Changes to a minibinder against 2-dehydro-3-deoxygalactonokinase

The target is 2-dehydro-3-deoxygalactonokinase from Enterobacteriaceae, possibly just one domain of it.

Target sequence: MTARYIAIDWGSTNLRAWLYQGDHCLDSRQSEAGVTRLNGKSPAAVLAEVTTDWREENTPVVMAGMVGSNVGWKVAPYLSVPARFSSIGEQLTSAGDNIWIIPGLCVSHDDNHNVMRGEETQLIGARTLAPSSLYVMPGTHCKWVQADSQQINDFRTVMTGELHHLLLKSLIDWRRFAAAGKLCRCFRGWSWSVALMLPTYCRSF

The site combines a largely hydrophobic helical surface with neighboring strands and loops. The starting binder has 71 residues and faces it with a helix and three strands.

Starting binder sequence: MRKLTKEEFEELKEFLKDLAKKVVEYTDYDDVEIKPKRAEYDEEDNYVKLKLLILYSVDGEPFESHTLEVN

Co-folded model of the target and the binder:
Amino acid sequence: MTARYIAIDWGSTNLRAWLYQGDHCLDSRQSEAGVTRLNGKSPAAVLAEVTTDWREENTPVVMAGMVGSNVGWKVAPYLSVPARFSSIGEQLTSAGDNIWIIPGLCVSHDDNHNVMRGEETQLIGARTLAPSSLYVMPGTHCKWVQADSQQINDFRTVMTGELHHLLLKSLIDWRRFAAAGKLCRCFRGWSWSVALMLPTYCRSF
Amino acid sequence: MRKLTKEEFEELKEFLKDLAKKVVEYTDYDDVEIKPKRAEYDEEDNYVKLKLLILYSVDGEPFESHTLEVN
């Protein structure tokens, strides 16, 4: 008889729960009771409601996401990347009553500071289905993860197109004035405020 | 390629501070800091080559970053 378990993705504004037996999803539920929307209920009470009839034999619950943050049920640590995939399952945080919270992941290098809390469950699932050296986890904060067969080596968050456009336009405009040998801050053709500003002459070298 | 002068670098830092204020409005984060990691003047093409680290924070804690190169 294959053991049952409950997986929960508990975010800021909503929660999703799945009941598994082995690899089979037996049932799923959703709730708008994210960690910022508990409406005076404890997280434990919300969990009990969402998992009604699923925990007859103290079925284990494994949770990921903002439930493990400082605004959630109980703070779970971040594992520093590089980290083995096996370390995620070895460092669960107990919330009691066979309820567990998955650690987040963090990376901190000179050129990369990133965290994830929740997305690591997608990574584990993707690895199980199609092991790879590179994973892309789509979402509001799309992540690119470099890994090998045993460990997670690095990850980065993809910049949105709107933000990327803002940055490039601003930097290209600035570079043009720097190339003229003088930075002119009073020449701001993209001011966000509707203010009457007289153009100022920028002296070139 | 040469390094930026001290004056050029201070002007770059001031520009990046102003840019960070605009960038934060496009995010759900509390604060944005843009750090120049490499800034060099290309004398042949007459412009500044940049490598930037963009740090996003909540409650004073960095949560995400982006690296952007402008060559």

All structures and effects on binding here come from computation, not experiment. Changes are always in the binder, and residues numbered above 71 always belong to the target.

Candidate 1. L53I changes a leucine in strand 2 that rests against target D111. The variant should bind less tightly than the starting design, which stays. The model cannot place it reliably on the target. Isoleucine has the same size but branches closer to the backbone, so shape may matter here.

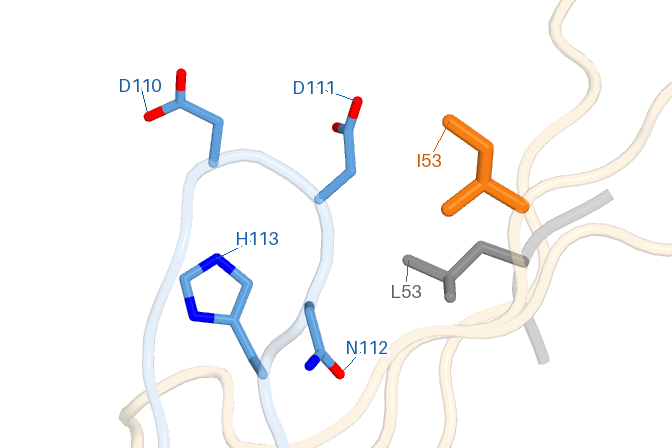
L53I near D110, D111, N112 and H113, with the old side chain gray, the new one orange and target residues blue. Only one of the repeated predictions is pictured each time, with dashes for its possible hydrogen bonds; only those that persist from model to model count as bonds in the text.

Candidate 2. L19I changes a helix residue lying against target L167, S170 and L171. According to the structural model, it decreases binding, and it is dropped. No dependable bound structure emerges. Beta-branched isoleucine suits a helix less well than leucine and may fit this hydrophobic patch poorly.

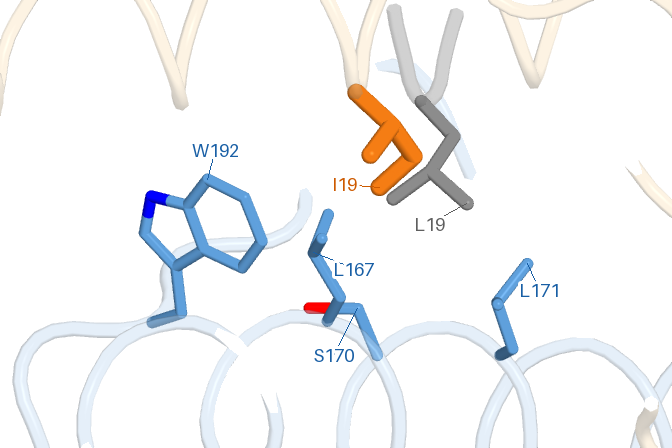
L19I with target L167, S170, L171 and W192.

Candidate 3. L12F changes a helix contact with target W174, and L55Q a strand 2 contact with H113. Computed for the pair: weaker binding, so neither is kept. The binder's placement is uncertain. Extra bulk at 12 or lost hydrophobic contact at 55 could be responsible.

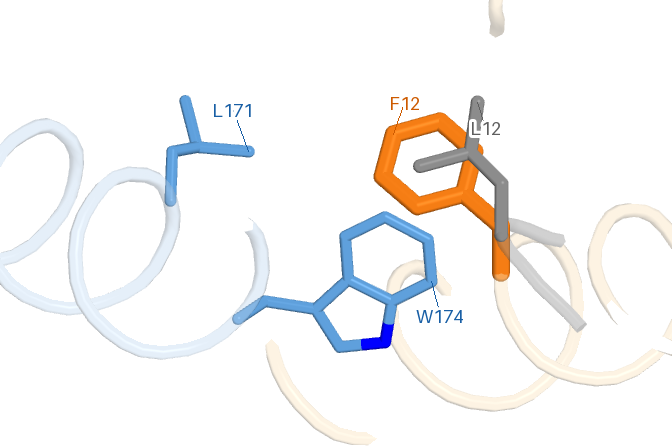
L12F with target L171 and W174.

Candidate 4. L50I changes a strand 2 residue that only grazes target L171 and W174. The variant should bind about as well as the starting design, and is not adopted. I50 settles against W174 and the binder repositions, with no evident net benefit.

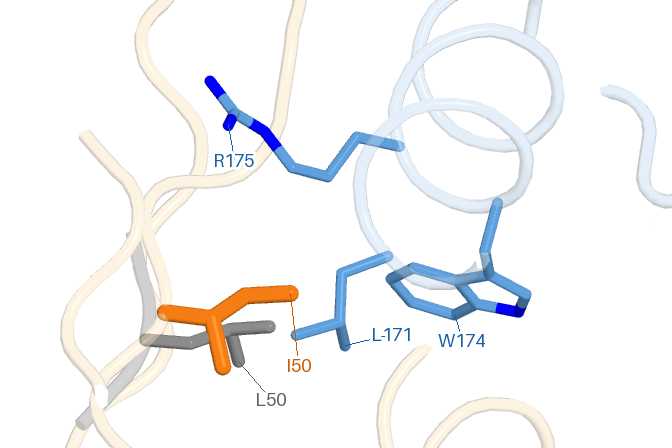
L50I with target L171, W174 and R175.

Candidate 5. L53I, at the D111 contact, is combined with V70Y in strand 3, where valine meets target L171 and R175. According to the structural model, the pair decreases binding, and both are dropped. The bound arrangement is again unresolved. L53I is unfavorable alone, so this says little about Y70.

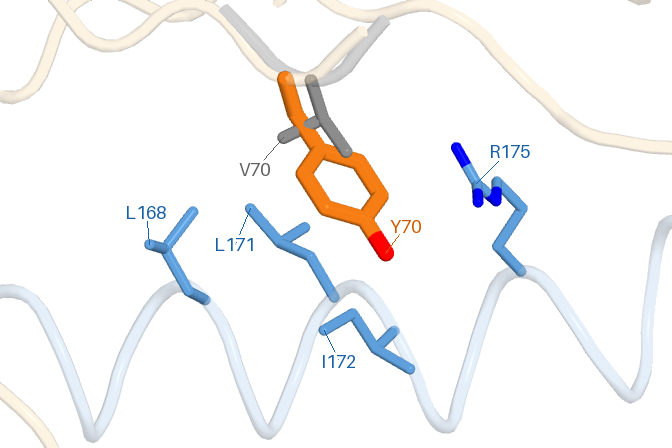
V70Y with target L168, L171, I172 and R175.

Candidate 6. Y47N changes a strand 2 tyrosine lying against target R175, and T67V a strand 3 threonine that hydrogen-bonds to the D111 backbone. Computed for the pair: tighter binding, making this the best design so far. N47 still meets R175, and V67 rests against D111 without the hydrogen bond. The binder shifts, losing contacts from Y29 to H141 and H66 to V158. The new seating may fit better, but neither change can be credited alone.

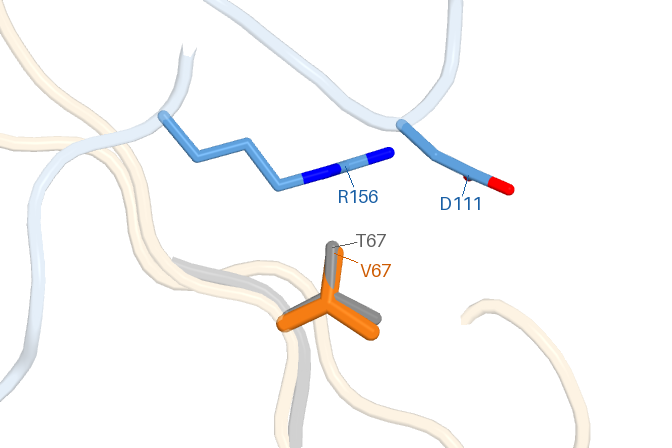
T67V with target D111 and R156.

Candidate 7. V48T changes a strand 2 valine that touches target W174 and R175 and hydrogen-bonds to R175 through its backbone. The variant should bind about as well as the best design so far, and is not kept. T48 retains the W174 contact and the backbone bond, probably because threonine is shaped like valine. Binder H66 regains V158, while P62 loses H113.

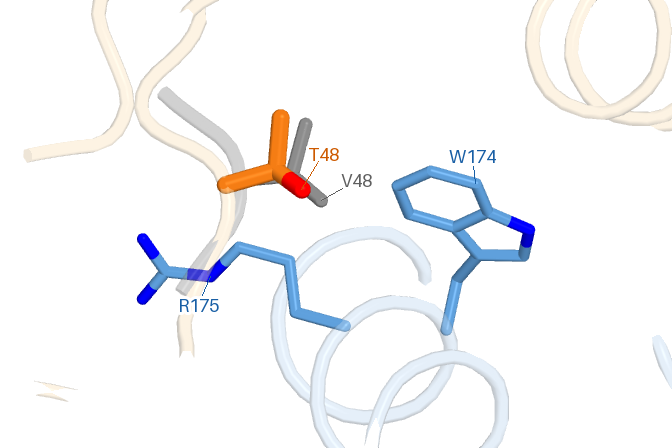
V48T with target W174 and R175.

Candidate 8. V67D changes the valine now resting against target D111. According to the structural model, it greatly decreases binding, and V67 stays. No trustworthy complex is predicted. Aspartate likely repels D111 and is also a poor strand former, unlike threonine and valine.

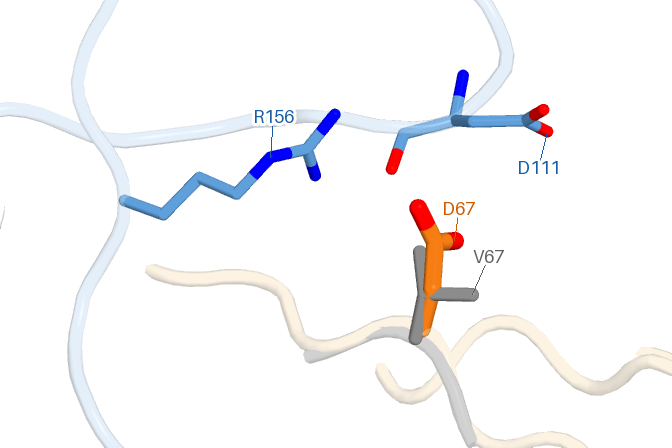
V67D, overlaid on the earlier design's pose, with target D111 and R156.

Candidate 9. L53K changes the leucine against target D111. Computed for L53K: much weaker binding, so L53 stays. The model finds no reliable placement, although lysine could in principle pair with the aspartate. Taken with L53I, this suggests that leucine's particular shape matters more than an opposite charge.

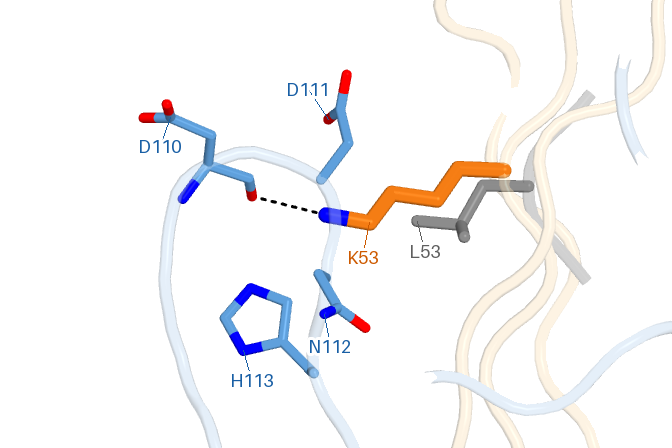
L53K with target D110, D111, N112 and H113.

Candidate 10. Y56F changes a strand 2 tyrosine that by now only brushes target L163. The variant should bind more tightly, and becomes the best design so far. F56 sits against L163, plausibly because removing the hydroxyl suits a nonpolar neighbor. Binder K37 replaces K51 in a salt bridge with D111, S65 gains a hydrogen bond to the D111 backbone, and H66 loses one to the M159 backbone.

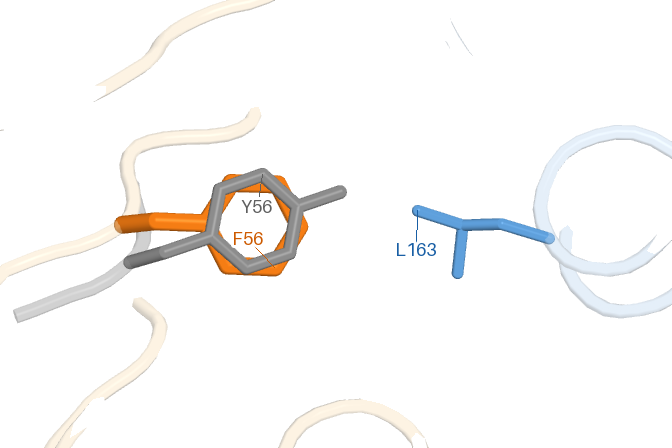
Y56F with target L163.

Candidate 11. H66Y changes a strand 3 histidine lying against target M159. According to the structural model, it sharply decreases binding, and H66 stays. Y66 touches T157, V158 and M159, and K51 regains its salt bridge, but S65 loses its bond to D111 and L68 loses L168. The larger ring may push its strand neighbors out of place.

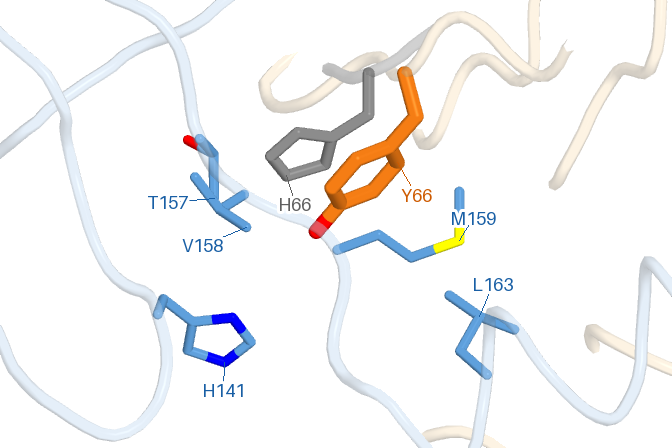
H66Y with target H141, T157, V158, M159 and L163.

Candidate 12. F63Q changes a strand 3 residue that touches target V115 and pairs with it backbone to backbone. Computed for F63Q: tighter binding, giving a new best design so far. Q63 preserves both interactions, so the aromatic ring appears dispensable. Binder Y29 regains H141 and P62 loses H113, but the contacts do not clearly explain the gain.

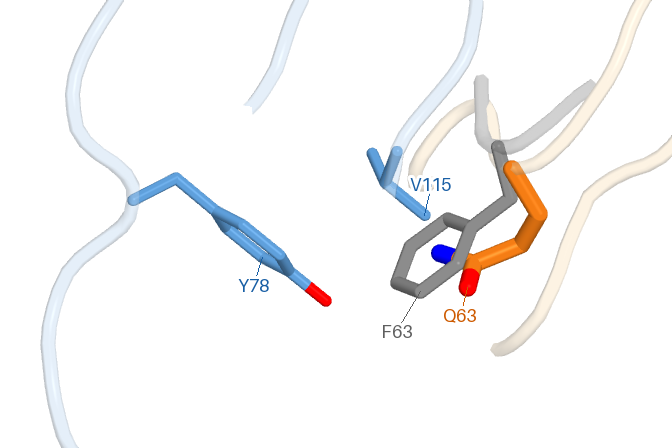
F63Q with target Y78 and V115.

Candidate 13. E7L changes a helix residue with no lasting target contact, and L55E the leucine against target H113. The variant should bind less tightly than the best design so far, and is dropped. L7 stays clear of the target, and E55 only skims H113. Binder D28 gains a hydrogen bond to H141, while K37 loses its salt bridge with D111. As in candidate 3, a polar residue at 55 is suspect, though neither candidate isolates it.

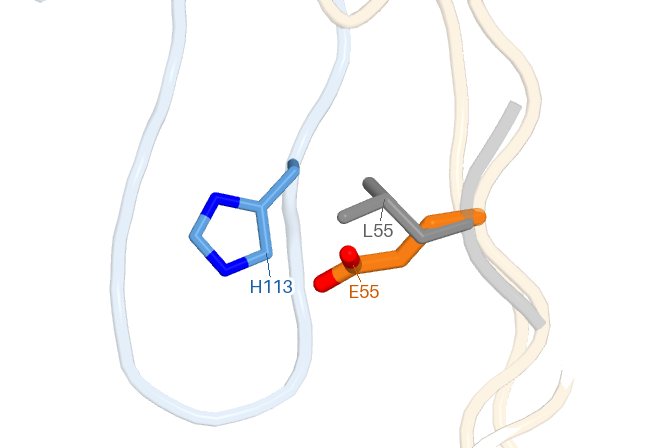
L55E with target H113.

Candidate 14. E11P, K22R and Y26K all change the helix. E11 forms a salt bridge with target R188, K22 has no persistent contact, and Y26 lies against E162 and L166. According to the structural model, the set increases binding, and all three enter the best design so far. P11 meets F187, R22 hydrogen-bonds to S170, and K26 only grazes L166. Proline usually strains a helix, but the new nonpolar contact and arginine's longer reach may outweigh the losses. Their separate contributions are unknown.

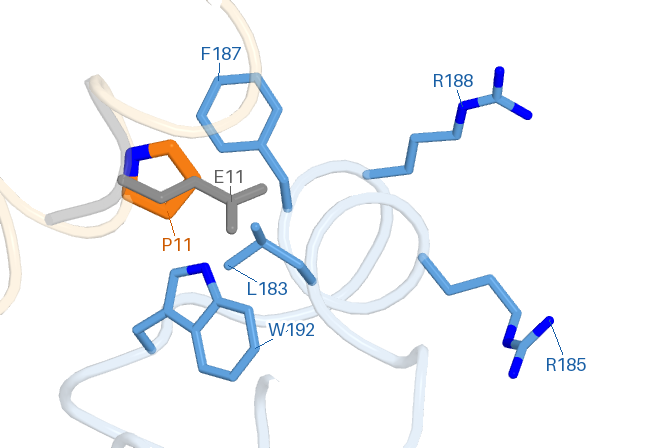
E11P with target L183, R185, F187, R188 and W192.

Candidate 15. V24L changes a helix residue without regular target contact, and P62I a strand 3 proline that brushes H113 and V115. Computed for the pair: essentially unaltered binding, and neither is kept. L24 remains out of contact, I62 rests against H113, and binder E64 gains a hydrogen bond to H141. These additions seem too peripheral to matter.

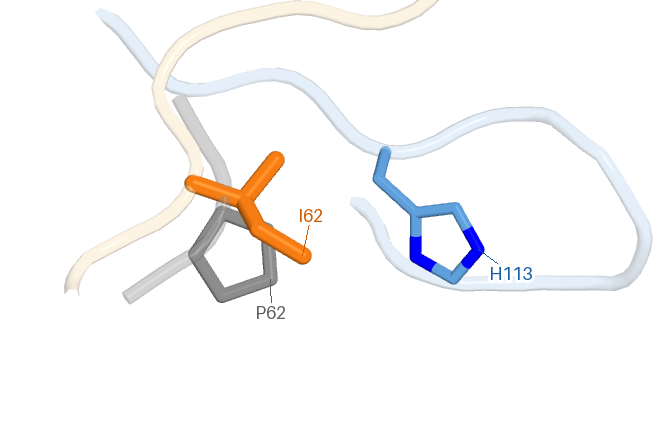
P62I with target H113.

Candidate 16. D59N changes a strand 2 residue that makes no sustained contact with the target. The variant should bind about as well as the best design so far, which stays. N59 makes none either, which probably explains why removing the charge has little effect.

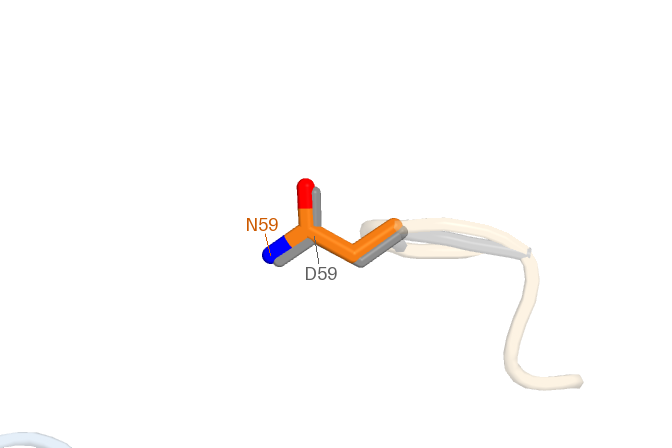
D59N, with no target residue close enough to be drawn.

Candidate 17. F15W changes a helix residue nestled among target S170, L171, W174, W192 and L196, and L68I a strand 3 contact with L167. According to the structural model, the pair greatly decreases binding, and both are dropped. W15 hydrogen-bonds to the S170 backbone and touches D173, W174 and L196, but loses L171 and W192. I68 keeps L167 and adds M159. Tryptophan may be too large for the pocket, though L68I could share the blame.

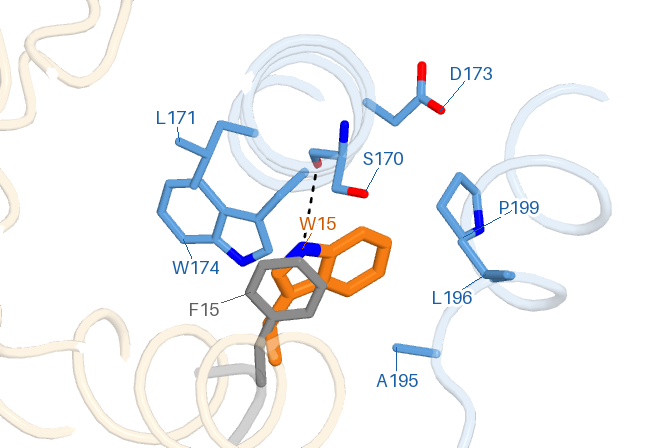
F15W with target S170, L171, D173, W174 and L196.

Candidate 18. E14D in the helix and V58L and D59N in strand 2 change residues with no consistent target contact. Computed for the set: essentially unaltered binding, so none is adopted. D14 brushes W192, L58 stays clear, and N59 grazes the target's N70 and V71. Binder D28, Y29 and E64 gain hydrogen bonds to H141, apparently adding little.

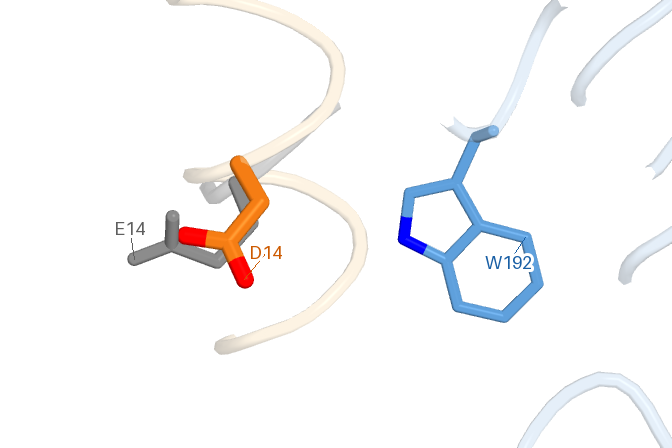
E14D with target W192.

The best design overall is candidate 14, carrying E11P, K22R, Y26K, Y47N, Y56F, F63Q and T67V. It is predicted to bind far more tightly than the start, with a confidently modelled interface.

Final binder sequence: MRKLTKEEFEPLKEFLKDLAKRVVEKTDYDDVEIKPKRAEYDEEDNNVKLKLLILFSVDGEPQESHVLEVN

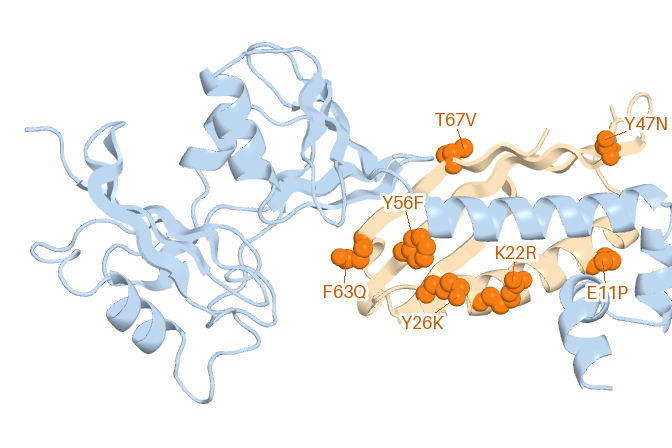
The final complex, with the target pale blue, the binder pale orange and side chains that differ from the start as orange spheres.

The predictions favor a closely fitted hydrophobic face against the target's helices. Binder L12, F15, L19 and V23, with V48, L52, I54, F56, L68 and V70, cover target L163, L167, L171 and W174, and F15 also reaches W192 and L196. Leucine is preferred to isoleucine at 19, and phenylalanine to tyrosine at 56. At the margins, P11 meets F187 and R22 bonds to S170, though these are favored only as a set with K26.

Along the target's strands, the predictions favor keeping the backbone pairing of binder Q63 with V115 and S65 with H113, with glutamine preferred to phenylalanine at 63 and histidine to tyrosine at 66. Around target D110 and D111, the favored arrangement has K37 and K51 forming salt bridges, leucine at 53 and an uncharged, beta-branched residue at 67.

The predictions argue against aspartate at 67, lysine or isoleucine at 53, and tyrosine at 66. Less certainly, they disfavor larger rings at 12 and 15 and polar residues at 55. Extra peripheral contacts, including hydrogen bonds to target H141, bring no clear predicted gain.